# A three-helix minibinder at the PH domain of PHLDA2

The starting design is a 69-residue minibinder whose three helices sit against the PH domain of human Pleckstrin homology-like domain family A member 2 (PHLDA2). Every structure and binding outcome described here is computed, not measured.

Target sequence: VLREGELEKRSDSLFQLWKKKRGVLTSDRLSLFPASPRARPKELRFHSILKVDCVERTGKYVYFTIVTTDHKEIDFRCAGESCWNAAIALALI

Starting binder sequence: SNEYWEAIAEKLYSKIMKLINQLKKQGLSKEVKEVIEKSIEILKQAIKSMSKEDAEPLEKILKKLKQLQ

Backbone model:
């Protein structure tokens, strides 16, 4: 485990709410565990990730997008000091 | 302090240089260029969102990689 901690993923639902996830970053994937028992864990294997784009920074959050090899865009935000976008991007190398 | 990012930078640079040396041994010069270019792009994106203090170790390896181009 290279890193674990909290970040938020934008929901795929109509309202596009931010959902808290416990992220676990390993050498070959990012795993996202939901707080809700109804929601299912998600895995993003590094071979399926094209890039990590930092979209915006506010004083509180860094907003970033993971673009998959099939060109899906998955939106995230994290506390600015946590630098999840940097940790994920560097792990792809 | 930036001890966390310094450790990451050291491991990352070592990994990149190992790969470059391996590819050079195999005569794969195009792949060497691609690894360097990709690594530079990824580092630039990561640095964009970081504080100056946290980014410093990554800036150092970015500079070293640019010198290899």
């Amino acid at each position: 485990v290279l890193r674990e901690g909290e970040l938020e993923k934008r929901s795929d639902s109509l309202f596009q709410l931010w959902k808290k996830k416990r992220g676990v970053l390993t050498s070959d994937r990012l795993s996202l565990f939901p707080a809700s028992p109804r929601a299912r864990p998600k895995e993003l294997r590094f071979h399926s990730i094209l890039k990590v784009d930092c979209v915006e920074r506010t004083g509180k959050y860094v907003y970033f997008t993971i673009v998959t090899t099939d060109h899906k865009e998955i939106d995230f935000r994290c506390a600015g000091e946590s630098c999840w976008n940097a940790a994920i991007a560097l792990a792809l190398i | 302090s930036n001890e966390y990012w310094e450790a990451i930078a050291e491991k990352l640079y070592s990994k990149i240089m190992k790969l470059i040396n391996q590819l050079k041994k195999q005569g794969l010069s195009k792949e060497v260029k691609e690894v360097i270019e990709k690594s530079i792009e990824i580092l630039k994106q990561a640095i964009k969102s970081m504080s100056k203090e946290d980014a410093e170790p990554l800036e150092k390896i970015l500079k070293k990689l640019k010198q290899l181009q």

The binder gathers around a largely nonpolar target helix and Ile93 just beyond it. From binder helix 1, Trp5 covers target Cys83, Ala86, Ala87 and Leu90, while Leu12 and Ile16 meet target Ile93. From helix 2, Ile42, Leu43 and Ala46 surround target Leu90, and Ser49 hydrogen bonds to target Asn85. Met50, in the binder's next loop, lies against target Cys83 and Ala86, and Leu58 reaches target Leu90 from helix 3.

Each round mutates the best design so far, called the template, and is compared with it.

## Helix 2 and the target strands

Round 1 changes binder Ser49 to Gly, and the model says this greatly strengthens the interface. The serine's hydrogen bond goes, and glycine only grazes target Cys54, Arg57, Val62, Gly80 and Asn85. Its neighbours gain, however: binder Gln45 bonds to the backbone of target Cys54, binder Lys48 rests on that cysteine, and the binder's Met50 backbone bonds to target Arg57. Binder Trp5 lets go of target Ala87. Removing the side chain may let the end of helix 2 settle against the strands. Gly49 joins the template.

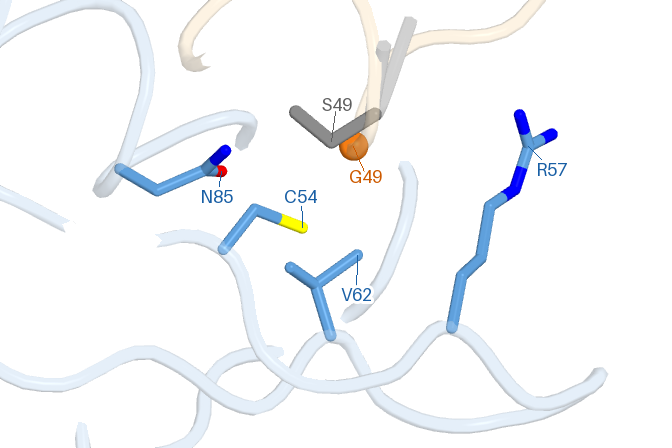
Ser49 to Gly, with the old side chain in gray, the new residue in orange, and target Cys54, Arg57, Val62 and Asn85 in blue. Only one of the repeated predictions is pictured each time, with dashes for its possible hydrogen bonds; a bond that most other predictions lack is treated as absent in the text.

In round 2, swapping binder Lys38 to Arg is predicted to give a stronger binder. The lysine, earlier in helix 2, hardly reaches target Leu50, whereas arginine hydrogen bonds to that strand residue's backbone. Arginine's flat guanidinium group offers several donors, which probably suits an exposed carbonyl. Although a bond from binder Lys15 to the target Ile93 backbone is lost, Arg38 is carried forward.

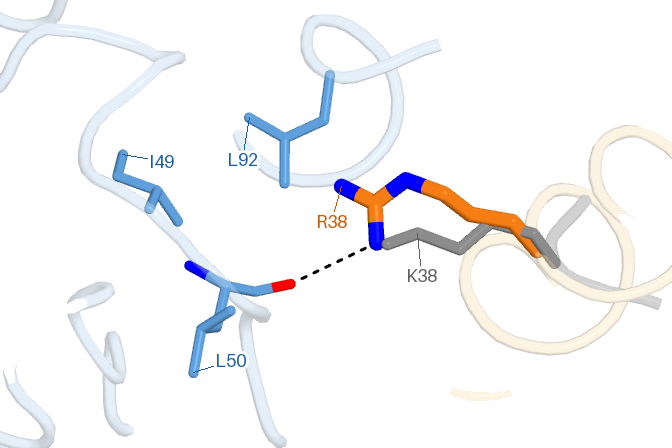
Lys38 to Arg beside target Ile49, Leu50 and Leu92.

## Around the target helix

The round 3 variant, binder Leu58 to Glu, is compared with the template, and its predicted binding is judged far worse. Leucine lies against target Leu90, but with glutamate the binder cannot be placed reliably. A likely cause is the cost of pulling a charged group out of water to face a hydrocarbon side chain.

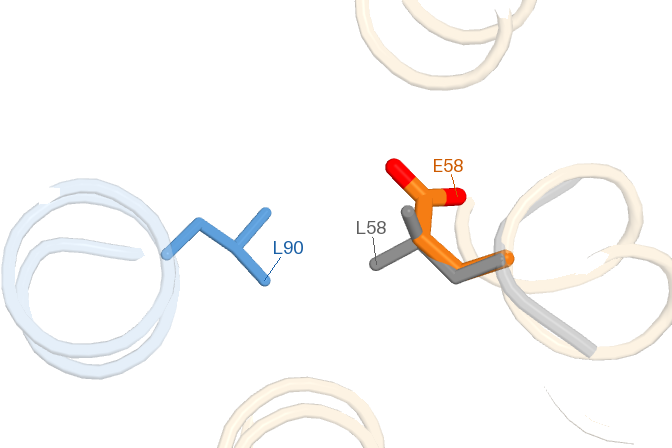
Leu58 to Glu, laid onto the template's pose, with target Leu90.

With binder Ile42 to Arg and Met50 to Ala in round 4, modelled binding comes out far weaker than for the template. Arg42 gives up target Ala89 and Leu90, lies along Leu92 and Ile93, and bonds to the target Leu50 backbone, which binder Arg38 releases. Ala50 loses both the bond to target Arg57 and the contact with Ala86. Binder Gln45 shifts its bond from target Cys54 to Val52. New contacts, binder Trp5 on target Leu90 and a salt bridge from binder Lys48 to target Asp53, do not compensate. Either mutation could be responsible.

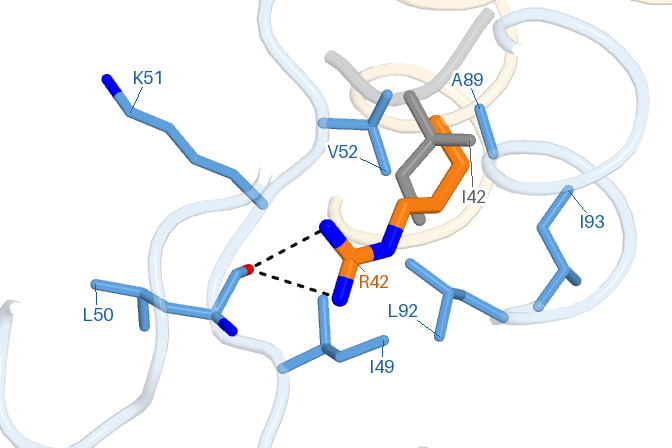
Ile42 to Arg among target residues including Leu50, Val52, Ala89, Leu92 and Ile93.

For binder Leu58 to Val in round 5, the computed strength of binding shrinks. Valine is still nonpolar, but it is shorter and holds no lasting contact with the target. Binder Trp5 picks up target Leu90, apparently without replacing what leucine supplies. Together with round 3, this suggests that position 58 needs reach as well as hydrophobicity.

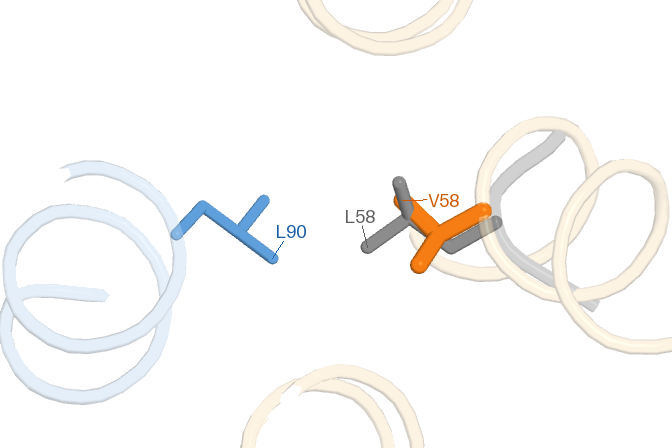
Leu58 to Val opposite target Leu90.

Round 6 changes binder Met50 to Glu, which the model says greatly weakens the interface. Methionine touches target Ala86 while its backbone bonds to target Arg57; the glutamate variant has no dependable pose. A nearby arginine might seem to invite an acid, but the existing bond uses the main chain, and the side chain's surroundings are probably too nonpolar for a charge.

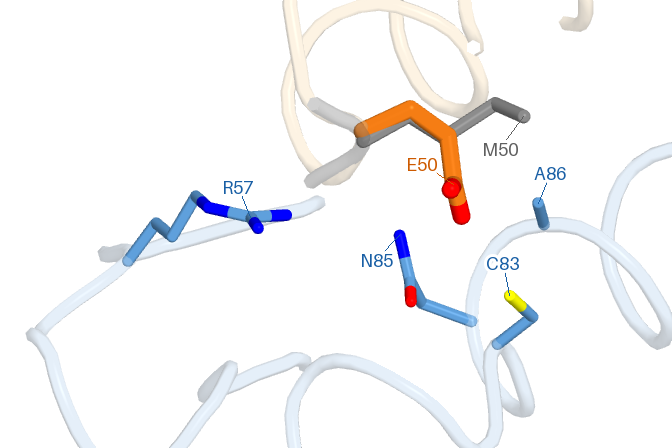
Met50 to Glu with target Arg57, Cys83, Asn85 and Ala86.

In round 7, swapping binder Ile42 to Tyr and Gly49 to Asp is expected to leave a much weaker binder. No convincing arrangement of the complex emerges. Tyrosine may be too bulky for isoleucine's place against target Ala89, Leu90 and Ile93, and aspartate adds charge where glycine skims the strands, but the two effects cannot be separated.

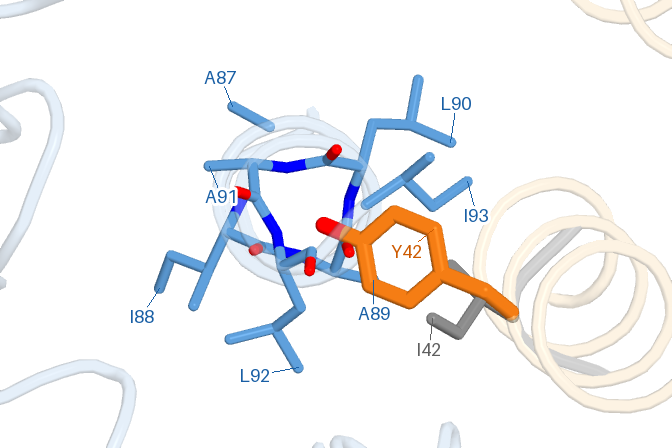
Ile42 to Tyr, laid onto the template's pose, with target Ala87 through Ile93.

## The rim near target Cys54 and Cys83

The round 8 variant, binder Lys48 to Gln, is set against the template, and its predicted binding is judged far worse. Glutamine rests on target Cys54 as lysine does, and the binder's Gly49 backbone even gains a bond to target Arg57. The contacts do not explain this result. Losing a positive charge near target Asp53 is one possibility.

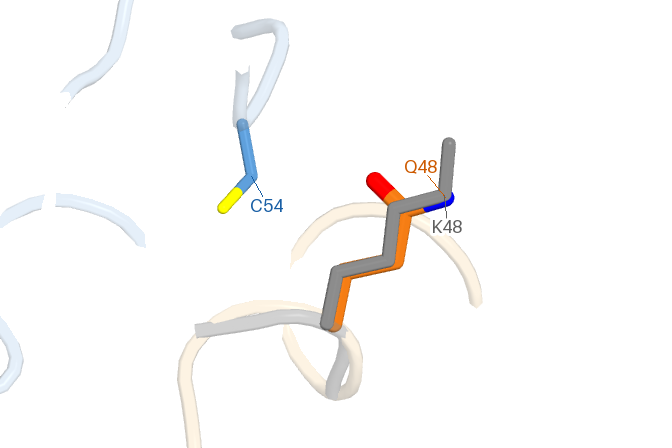
Lys48 to Gln beside target Cys54.

With binder Arg38 to Asp and Met50 to Leu in round 9, computed binding comes out far weaker. Aspartate cannot donate arginine's hydrogen bond to the target Leu50 backbone and finds no stable partner. The new leucine touches target Cys83 and Ala86 but lacks the backbone bond to Arg57, while the binder's Gln45 backbone gains one to target Asn85. Each mutated site loses a bond, so neither takes the blame alone.

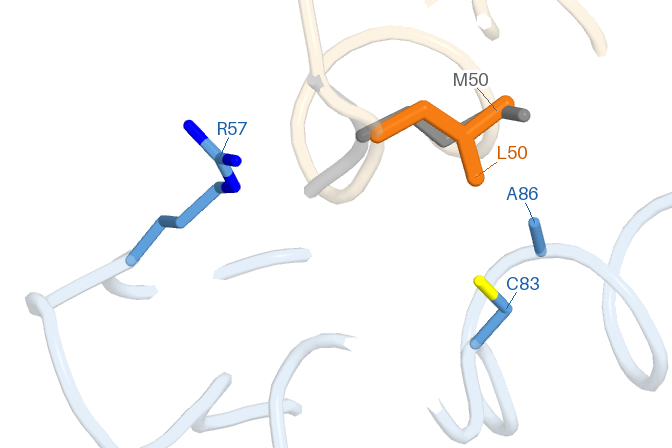
Met50 to Leu with target Arg57, Cys83 and Ala86.

For binder Trp5 to Glu in round 10, the predicted strength of binding falls sharply. In the template this helix 1 tryptophan leans on target Cys83, and without it the binder's placement is uncertain. The broad indole ring probably shelters a nonpolar edge of the interface, which a small charged side chain cannot do.

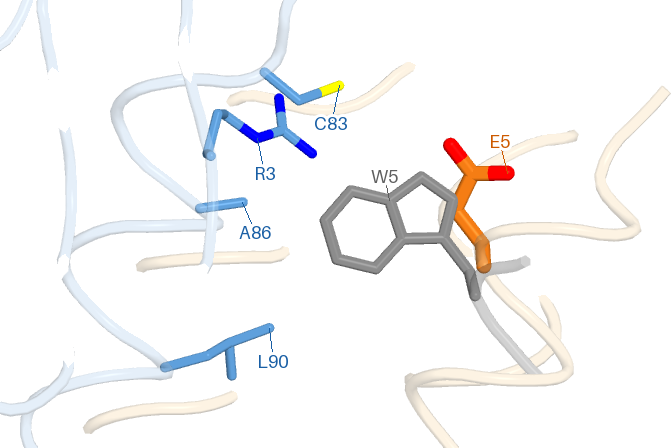
Trp5 to Glu with target Arg3, Cys83, Ala86 and Leu90.

Round 11 changes binder Gly49 to Phe, and the model says the interface weakens. Where glycine only brushes the surface, phenylalanine spreads over target Cys54, Val55, Glu56, Arg57 and Val62. Its backbone bonds to target Arg57 as binder Met50 loses that link, and binder Lys15 regains the target Ile93 backbone. More contact need not mean a better fit: the ring may disturb how the helix end sits.

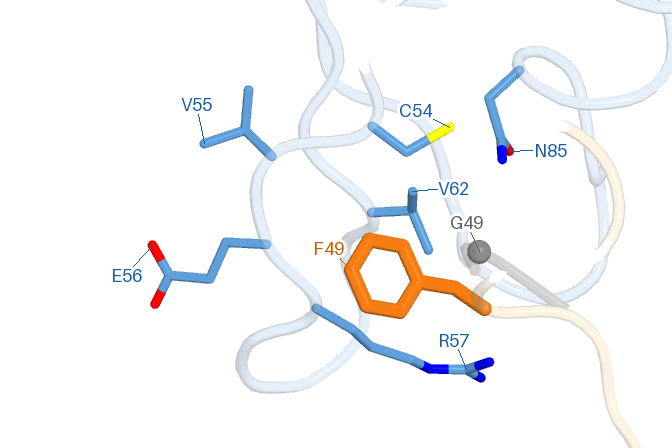
Gly49 to Phe with target Cys54 through Arg57, Val62 and Asn85.

In round 12, swapping binder Gly49 to His is predicted to leave a far weaker binder. Glycine's light contact with the strands gives way to a complex with no trustworthy pose. Size alone cannot be the reason, since the larger phenylalanine costs less. Considering serine too, this spot may be especially unfriendly to polar side chains. The template remains that of round 2.

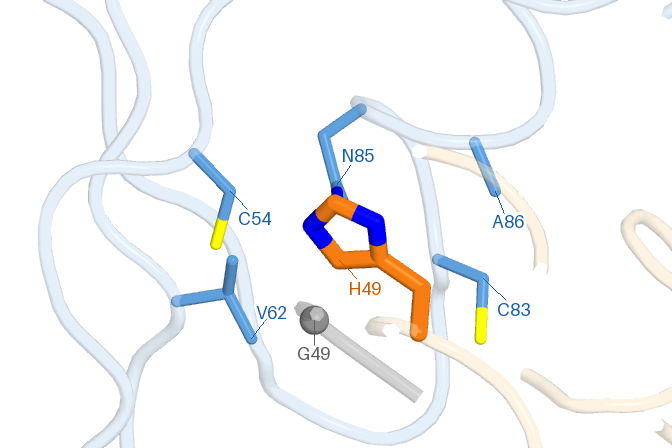
Gly49 to His, laid onto the template's pose, with target Cys54, Val62, Cys83, Asn85 and Ala86.

## From target Ile93 across to the strands

The round 13 variant carries binder Tyr4 to Ala and Ser39 to Phe, and its predicted binding is judged better than the template's. Tyr4 only grazes target Arg3, and alanine makes no regular contact. On helix 2, phenylalanine lies against target Ile93, which serine scarcely reaches, and binder Lys15 again bonds to that residue's backbone. Added nonpolar cover is a plausible explanation, though this round cannot divide the credit. Both mutations enter the template.

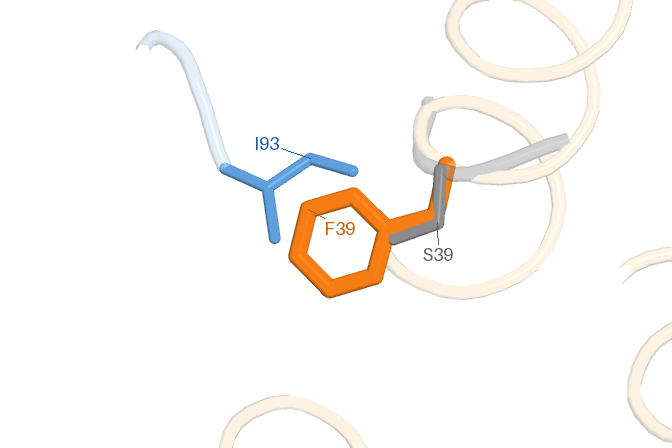
Ser39 to Phe beside target Ile93.

With binder Arg38 to Leu in round 14, modelled binding comes out far weaker than for the new template. Leucine's side chain has no donor for the target Leu50 backbone, and the binder no longer docks convincingly. Hydrophobic bulk seems a poor substitute for that polar link.

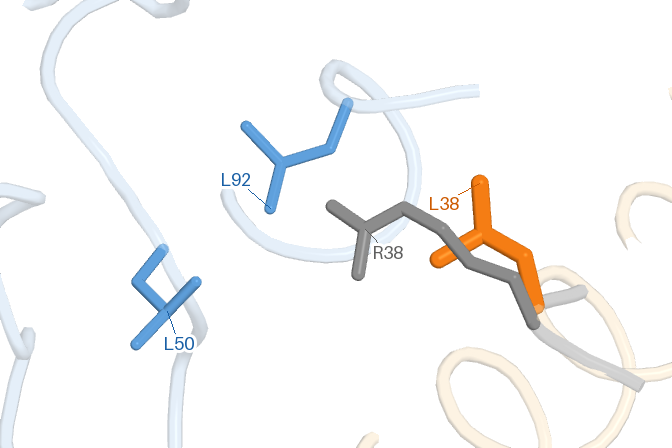
Arg38 to Leu, laid onto the template's pose, with target Leu50 and Leu92.

For binder Lys48 to Phe and Gly49 to Glu in round 15, the expected strength of binding drops steeply. Both original residues sit by target Cys54, and the variant's pose is too uncertain to assign contacts. The pair removes a positive charge and adds a negative one near target Asp53 and Glu56, so repulsion, crowding or both could contribute.

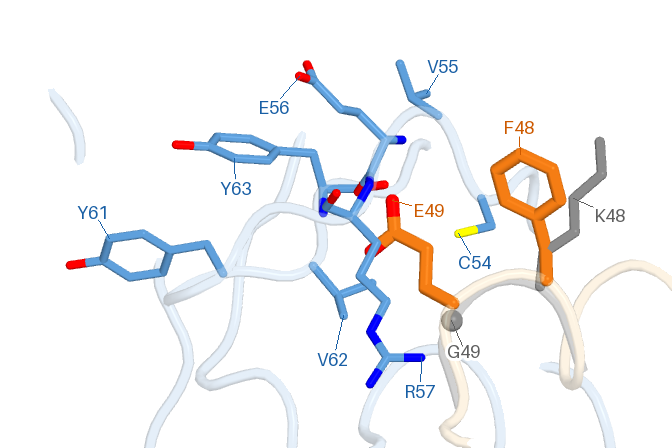
Lys48 to Phe and Gly49 to Glu, laid onto the template's pose, with target Cys54 through Arg57 and Tyr61 through Tyr63.

Round 16 changes binder Phe39 to Ala, which the model says weakens the interface. Alanine makes only glancing contact with target Ile93, and binder Lys15 loses its bond there. Because binder Ala4 stays in place, this comparison isolates the ring and supports a role for it in round 13. The effect of the position 4 mutation alone remains unknown.

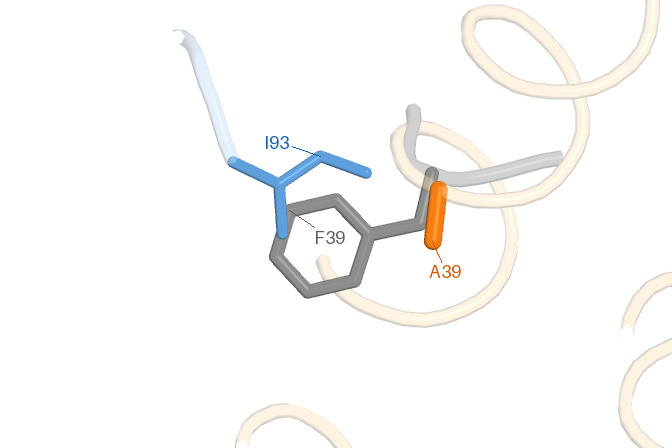
Phe39 to Ala beside target Ile93.

In round 17, swapping binder Arg38 to Asn is predicted to give a much weaker binder. Asparagine can donate hydrogen bonds, yet it keeps no hold on the target, probably because it is too short to reach the target Leu50 backbone. Elsewhere, binder Lys15 comes to rest on target Ile93, and binder Ile42 slips off target Leu90.

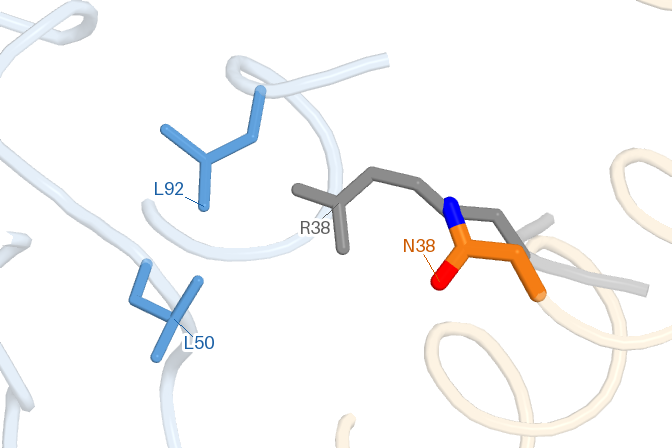
Arg38 to Asn with target Leu50 and Leu92.

The round 18 variant, binder Arg38 to Ala with Leu58 to Ala, is compared with the template, and its computed binding is judged far worse. The side chains that reach target Leu50 and Leu90 are both cut to methyl groups, and no reliable pose remains. This agrees with the single mutations at both sites, without showing which loss matters more.

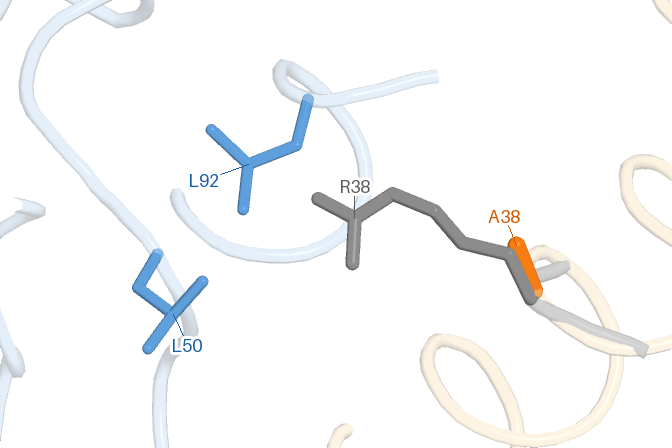
Arg38 to Ala, laid onto the template's pose, with target Leu50 and Leu92.

With binder Met50 to Asp in round 19, predicted binding comes out far weaker than for the template. As with glutamate, the binder has no well-defined placement. Both acids replace methionine's flexible nonpolar contact on target Ala86 with a carboxylate, and nearby target Arg57 apparently cannot offset the cost.

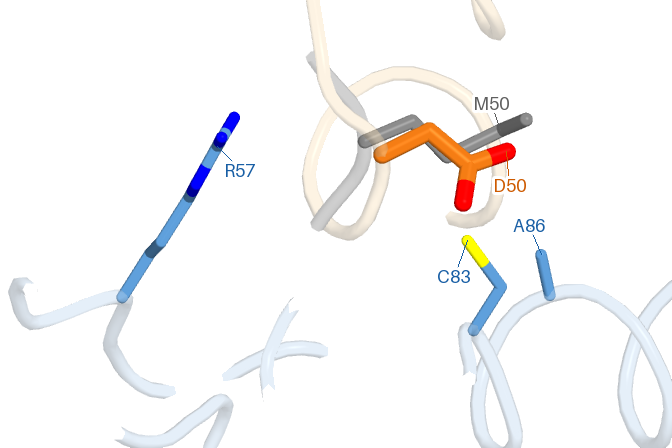
Met50 to Asp, laid onto the template's pose, with target Arg57, Cys83 and Ala86.

## The interface as a whole

The best-ranked design is the round 13 template, carrying Tyr4 to Ala, Lys38 to Arg, Ser39 to Phe and Ser49 to Gly. It is predicted to bind far better than the start, and its interface is modelled with confidence.

Final binder sequence: SNEAWEAIAEKLYSKIMKLINQLKKQGLSKEVKEVIERFIEILKQAIKGMSKEDAEPLEKILKKLKQLQ

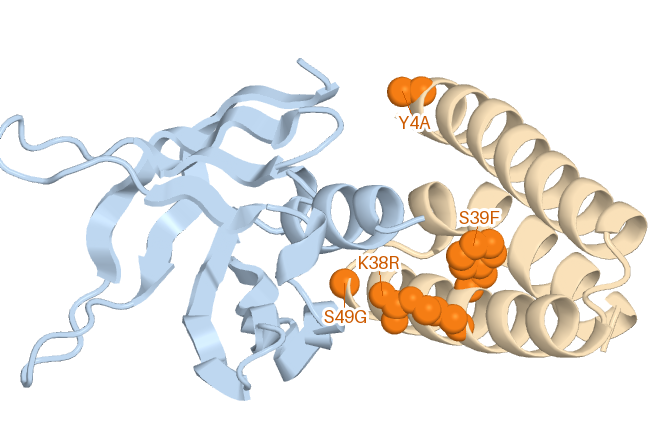
The final complex, with the target in pale blue, the binder in pale orange and the side chains that differ from the start as orange spheres.

The predictions favor nonpolar cover over the target helix and its flanks. Binder Trp5 and Met50 meet target Ala86, with the tryptophan also on Cys83. Binder Leu12, Ile42, Ala46 and Leu58 surround target Leu90, and binder Ile16 and Phe39 help enclose target Ile93. Acids at binder positions 5, 50 and 58 are strongly disfavored, and shortening Phe39 or Leu58 also costs predicted binding.

Along the target strands, they favor hydrogen bonds that involve backbone atoms: binder Arg38 to target Leu50, binder Gln45 to target Cys54, and the binder's Met50 main chain to target Arg57. Binder Lys15 adds a similar bond at target Ile93. Position 38 does best with arginine's long reach and donors, ahead of lysine, leucine and asparagine. At the end of helix 2, the predictions prefer lysine to glutamine at 48 and glycine to every side chain tried at 49, even one that touches more of the target.